User: The target is an L-threonylcarbamoyladenylate synthase from Nitrososphaerota, possibly a single domain of it: MRLLKVSREAIRLAALVVRDGGLVVYPTDTVYGLGCNPLDDVAVSRAFFLKGRKDVPVPILGDSMESLERVAEFDEVAYEFCSAFWPGALSVVLPKRLPLERVTCGGPTVAVRIPASQVAIELARLSGGLLVGTSANVSGEPPAFDVLELDKRIAEGVDMILDGGRCAHRTPSTVVRIDGKSIKVLREGAVSVNAIKRRIEDLGLDLKLE

The starting design is a 77-residue minibinder: SYREQRESARLVRELALALKASQEERLRRHRRRFPGGGPAARELEASLLRIISRLGEAAEEAEPLEEEAEALEEAEQ

Structure prediction before any mutation:
Amino acid sequence: MRLLKVSREAIRLAALVVRDGGLVVYPTDTVYGLGCNPLDDVAVSRAFFLKGRKDVPVPILGDSMESLERVAEFDEVAYEFCSAFWPGALSVVLPKRLPLERVTCGGPTVAVRIPASQVAIELARLSGGLLVGTSANVSGEPPAFDVLELDKRIAEGVDMILDGGRCAHRTPSTVVRIDGKSIKVLREGAVSVNAIKRRIEDLGLDLKLE
Amino acid sequence: SYREQRESARLVRELALALKASQEERLRRHRRRFPGGGPAARELEASLLRIISRLGEAAEEAEPLEEEAEALEEAEQ
């Protein structure tokens, strides 16, 4: 009953659930995500508890650059870099603009992404532009690429599940950190290090890969 | 089309009521498990009550939209 096939109507209802502090499982371009309002510390704490996740920050998905600029600081170089890859399977760690205490675990940075998933983008848009985008799995266990792969604890603990079929990439996003003129790959995933190098060169960006 | 609008409104109402019933069951289980409540238990209860209320509102809003779309669909014929 809490599992609904993706539709315009189901996404609209999921967004109402998110806005009122609920937890939703939804498909992305990479893995099924566990989402909630990133500005709602109670909701984020519920997500951490459900996953058995301790003091490890979770990323924020945005529907647009405008929405992500509300939570992350983009200098000119970072903005241009992100615009070249987004929408896409690349997460970028940047200085935060808001306290975001729970989602960042009190740290100075936030991981952000615009996903290449119309479902995730629309859900984020209708939820106020931003959505927690952690994987829908118990911490330390494999991610789910289909709703049939969801751990029972996750499936029973969330308020709603959007079934969008099997995820396209089946590989987690690549994670990079930009710090001034330095860029470091923290996890190579769907976007290769070589693709990042080529894009930096093609755009003539003042970024030095570590 | 008005037919598509009628069908969308009907689906929203039906899905909202089904999801609301599911959340009401979760609330009943939560209250049985934590009858005295504590701060964390009360916060979860408050969250469930808000979700239940908003889903009820969505269902209530969808009913007149379904009726209006039906009337406009008939006028088109």

Where does it sit?

Reply: Its two helices lie across a hydrophobic patch of the target, made of L4, L13, L16, V17 and M160 and edged by charged R2, E9, D20, R46 and D159. All structures and outcomes here are predicted by a model, with no binding measurements behind them.

User: Suppose someone swaps in R26→Q/R54→Q. Would that be an upgrade for binding?

Reply: No, a predicted downgrade. Binder R26 forms a salt bridge with target D159 and a hydrogen bond to the G157 backbone, while binder R54 rests against target L16 and D20. With both glutamines, the binder can't be placed reliably. Lost positive charge beside the aspartates may be responsible, but neither mutation is isolated.

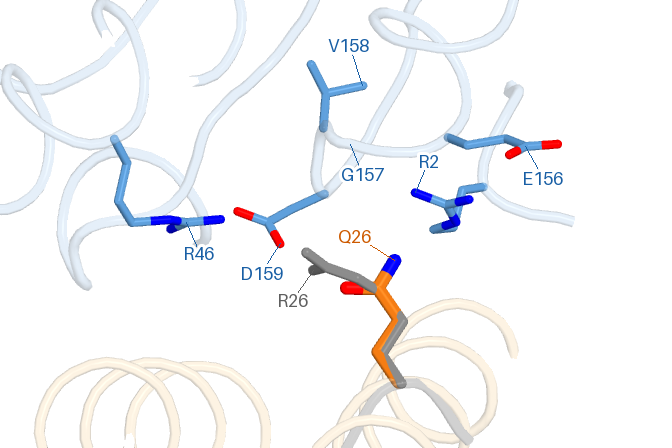
R26→Q overlaid on the earlier pose near target R2, G157 and D159, with the old side chain gray, the new one orange and target residues blue. Throughout, dashed lines are the polar contacts of just the one model drawn; some don't hold up in repeat predictions, and the text doesn't count them.

User: Would you label I51→L a gain, a loss or neutral?

Reply: A large predicted gain, and it becomes the running best. In helix 2, isoleucine touches target V17 and D20, whereas leucine reaches D159. Helix 1 also gains contacts, from binder L15 to target E9 and binder Q23 to target R2. Leucine branches farther from the backbone and suits helices better, which may help the binder settle.

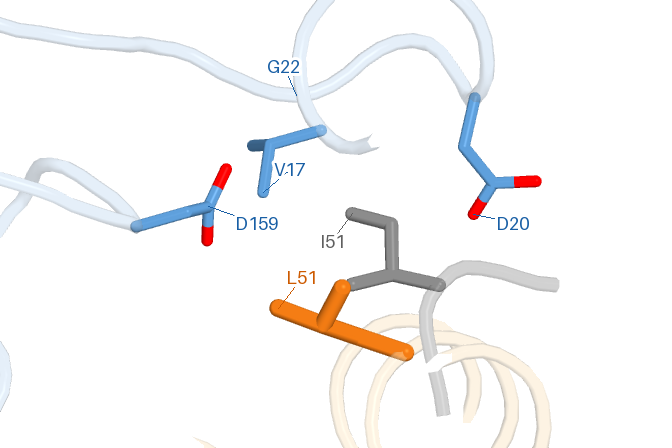
I51→L beside target V17, D20 and D159.

User: Any binding penalty from Q23→F/L55→Y?

Reply: Yes, a heavy predicted penalty. Binder Q23 touches target R2 and hydrogen-bonds to the D159 backbone, and binder L55 grazes target L13 and L16. The mutant has no dependable placement. Phenylalanine can't make that hydrogen bond, and either ring could crowd the interface.

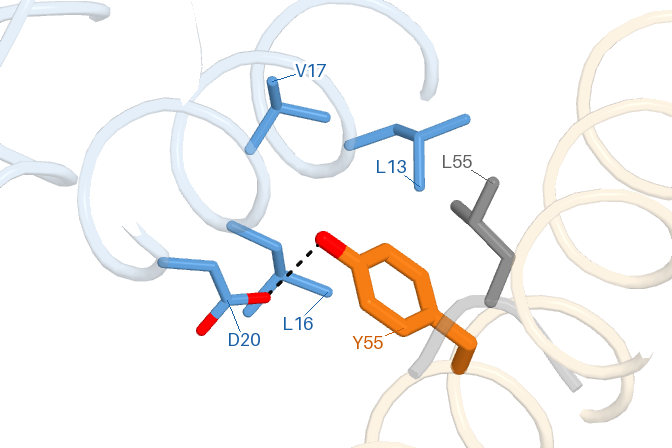
L55→Y near target L13, L16, V17 and D20.

User: What is the impact of A58→L on binding strength?

Reply: Predicted strength falls sharply. Binder A58, in helix 2, only brushes target L16, and with leucine there the binding arrangement becomes uncertain. The position probably lacks room for a large side chain, even beside a hydrophobic patch.

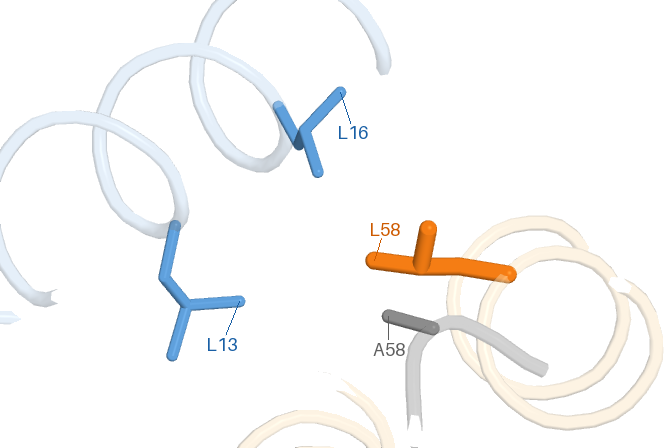
A58→L near target L13 and L16.

User: Would swapping in S22→Q/R26→T be an upgrade?

Reply: No, a major predicted downgrade, with no trustworthy complex. Binder S22 has only slight contact with target M1 and R2, but threonine at 26 lacks the charge and reach for arginine's bridge to target D159. Both mutants lacking R26 fare poorly, which suggests it matters, though each carries another mutation.

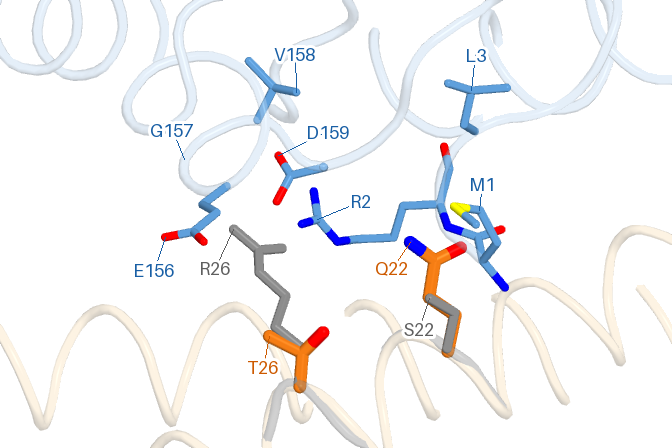
S22→Q/R26→T overlaid on the earlier pose near target M1, R2 and D159.

User: Is L11→I/L51→M a gain, a loss or neutral?

Reply: A predicted loss. Binder residue 11 touches target E9 either way. Methionine at 51 keeps target D159 and adds V17, and binder L19 picks up target L13, while binder R26 loses its packing against target R2. These contacts don't readily explain the decline.

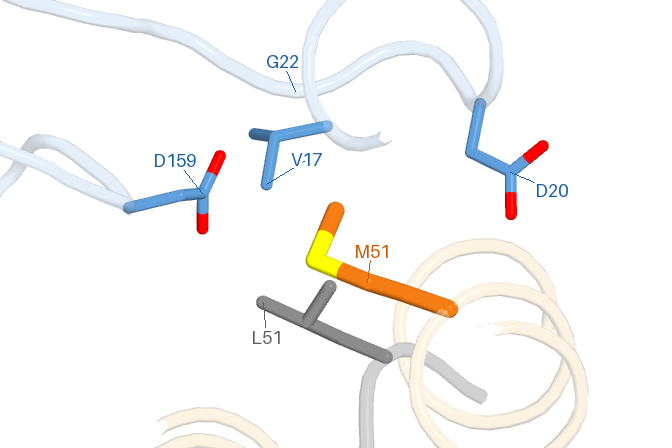
L51→M beside target V17, D20 and D159.

User: Does S22→G/S47→D carry a binding penalty?

Reply: Yes, a severe one in the prediction. Binder S22 skims target M1 and R2, and binder S47 skims target R46; the mutant finds no convincing position. Glycine may weaken helix 1, or aspartate may sit too near the target's acidic D20 and D159.

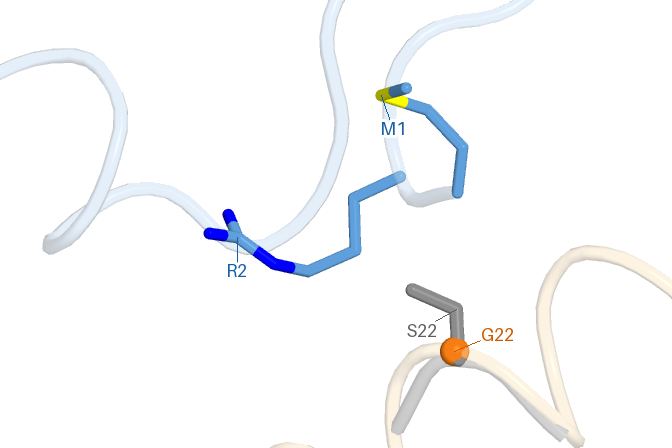
S22→G overlaid on the earlier pose near target M1 and R2.

User: How does A18→I/R50→A affect binding strength?

Reply: Predicted strength drops steeply. Binder A18 has no consistent target contact, and binder R50 lightly touches target D20. The mutant can't be positioned with confidence. Losing a positive charge near D20 could matter, as could putting a β-branched residue in helix 1.

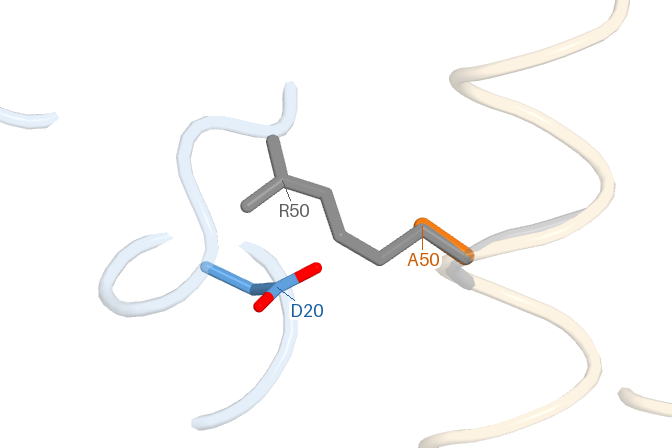
R50→A near target D20.

User: Suppose it's S22→D/F34→H. Is that an upgrade?

Reply: Yes, a predicted upgrade, and both mutations enter the running best. Where serine hardly reaches, binder D22 lies against target M1 and R2 and forms a salt bridge with R2. That arginine loses contact with binder Q23 and now has the like-charged binder R29 nearby. Binder residue 34, in the loop, has no lasting target contact either way, so the bridge is the likelier cause, though it isn't tested alone.

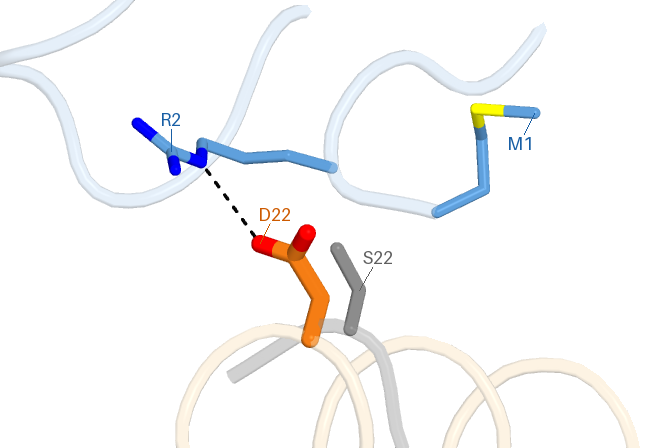
S22→D beside target M1 and R2.

User: How would you label L15→W/R50→K?

Reply: A large predicted loss. Binder L15 touches target E9 and L13, and tryptophan spreads onto L4 and A10 too. Binder R50 has a salt bridge to target D20 by this stage, and lysine keeps the contact but not the bridge. Other contacts shift, with binder D22 leaving target M1. The ring's bulk or the missing bridge may outweigh the added contact.

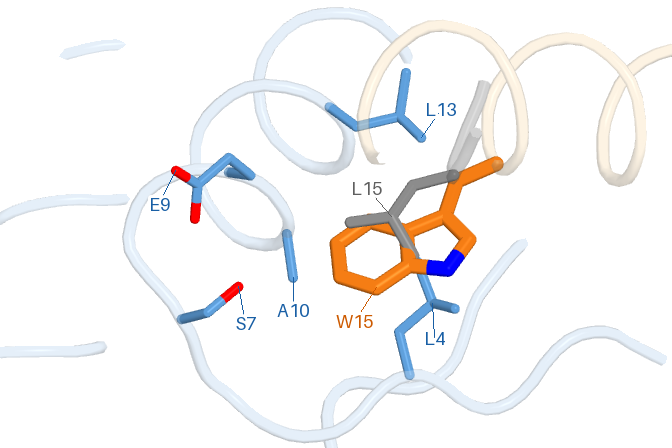
L15→W among target L4, E9, A10 and L13.

User: Is there a binding penalty from L51→F?

Reply: Yes, a predicted penalty. In the running best, binder L51 touches target V17 and D159. Phenylalanine keeps D159 but trades V17 for D20 and G22. Binder R54 gains a salt bridge to target D20, while binder R26 loses its hydrogen bond to the target's G157 backbone. The ring seems to fit this spot less well.

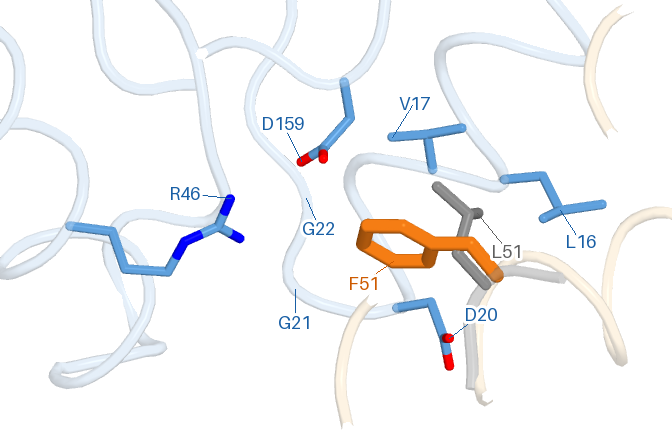
L51→F among target V17, D20, G22 and D159.

User: What does V12→T/L44→H do to binding strength?

Reply: Predicted strength increases, and both join the running best. Binder V12 rests on target E9, while threonine only grazes E9 and L13. Binder L44 brushes target R46, and histidine has no regular contact at this stage. Elsewhere, binder S8 gains packing against target E9, and binder L15 against target A10. Polar side chains may suit these charged edges, but the contacts give no clear explanation.

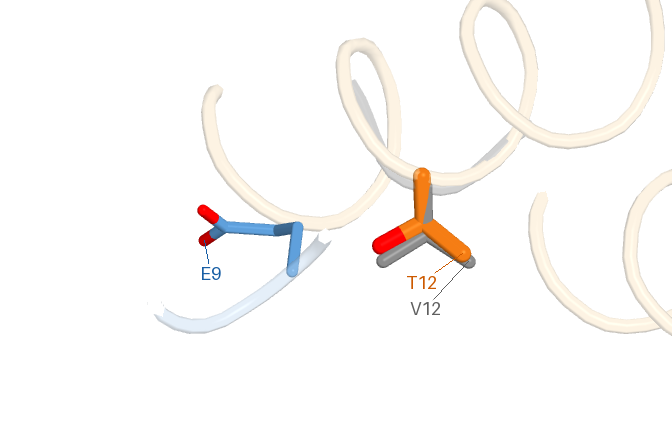
V12→T near target E9.

User: If someone swaps in S47→T, is that an upgrade?

Reply: Yes, the prediction is an upgrade, making this the running best. Serine has no stable target contact here, whereas threonine sits against target G21. Binder Q23 and R26 also close in on target D159, and binder E43 on target V42, though binder L15 leaves target E9. The extra methyl group plausibly fills a small gap over the glycine.

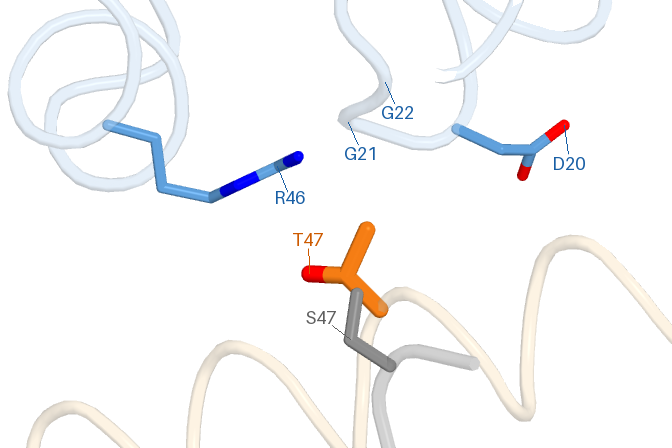
S47→T near target D20, G21, G22 and R46.

User: Gain, loss or neutral for A16→E/L19→A?

Reply: A large predicted loss. Binder A16 touches target L13, and binder L19 nestles among target R2, L4, L13 and M160. The mutant has no reliable binding position. It both removes a central hydrophobic side chain and puts a charge against the patch, and either could be costly.

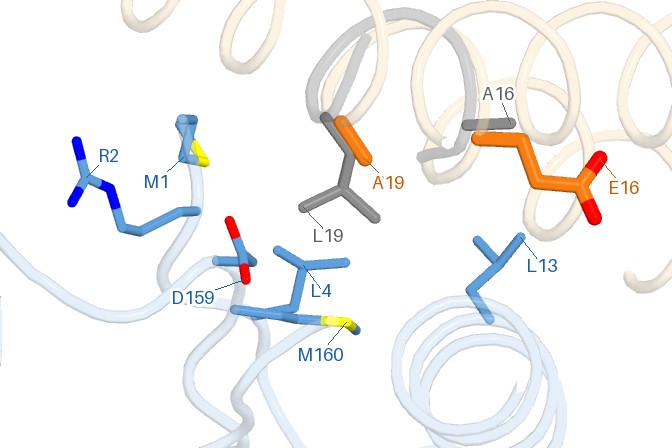
A16→E/L19→A overlaid on the earlier pose near target R2, L4, L13 and M160.

User: Any penalty for L51→Y/A58→V?

Reply: Yes, a steep predicted penalty. Binder L51 now touches target V17, D20 and D159. Tyrosine gives up V17 and hydrogen-bonds to D159 and the G22 backbone. Binder residue 58 grazes target L13 and L16 either way. Meanwhile binder A16 and L19 both lose target L13, and L19 loses target L4. Added bulk at either position may lift helix 1 off the patch, at a cost the hydrogen bonds don't repay.

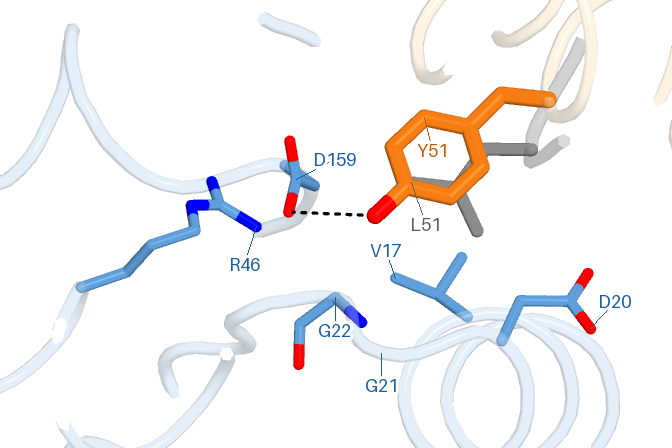
L51→Y among target V17, D20, G22 and D159.

User: What impact does A18→L have on binding strength?

Reply: Predicted strength is essentially unaffected, so the running best stays. Alanine and leucine both just skim target M1, although binder R26 loses its packing against target R2. Position 18 appears too peripheral for the larger side chain to help.

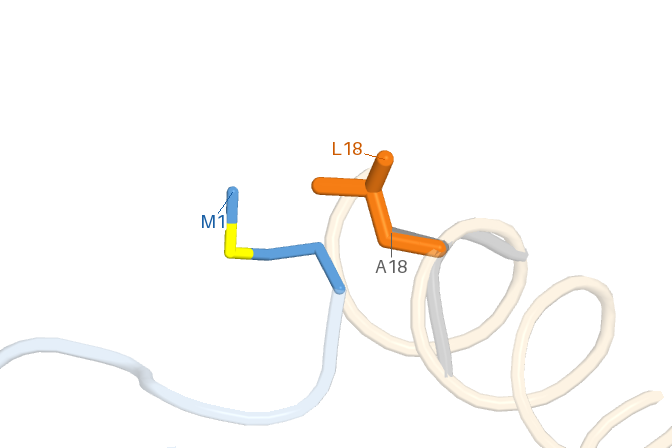
A18→L near target M1.

User: Which design is best overall?

Reply: The one carrying V12→T/S22→D/F34→H/L44→H/S47→T/I51→L. Its interface is confidently modelled, and it is predicted to bind far better than the start: SYREQRESARLTRELALALKADQEERLRRHRRRHPGGGPAAREHEATLLRLISRLGEAAEEAEPLEEEAEALEEAEQ

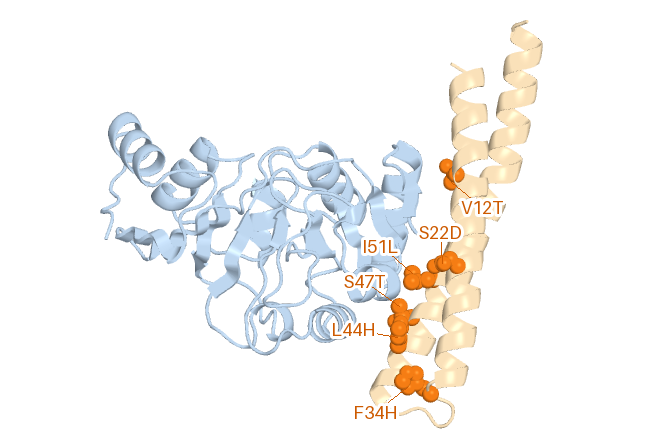
The final complex, with the target pale blue, the binder pale orange and side chains that differ from the start as orange spheres.

User: What does this target want from a binder?

Reply: The predictions favor a compact hydrophobic center, with binder L15, A16 and L19 over the patch of target L4, L13 and M160, and binder L55 against target L16. At binder position 51 they favor leucine, which spans target V17, D20 and D159. At 47, threonine does better than serine against target G21.

Around that center, they favor complementary charges: binder D22 for target R2, binder R26 for target D159 and the neighboring backbone, and binder R50 and R54 for target D20. Polar residues suit the rim, with binder S8, Q23 and H44 hydrogen-bonding to target E9, D159 and R46, respectively, in the final model. These preferences are less certain, since they rest on contacts and paired mutations.

The clearest things to avoid are an aromatic ring at binder position 51 and a large side chain at 58. Paired mutations also argue against replacing the interface arginines, shrinking 19, adding charge at 16, or placing rings at 15, 23 or 55. Against this target, extra contacts alone don't ensure better predicted binding.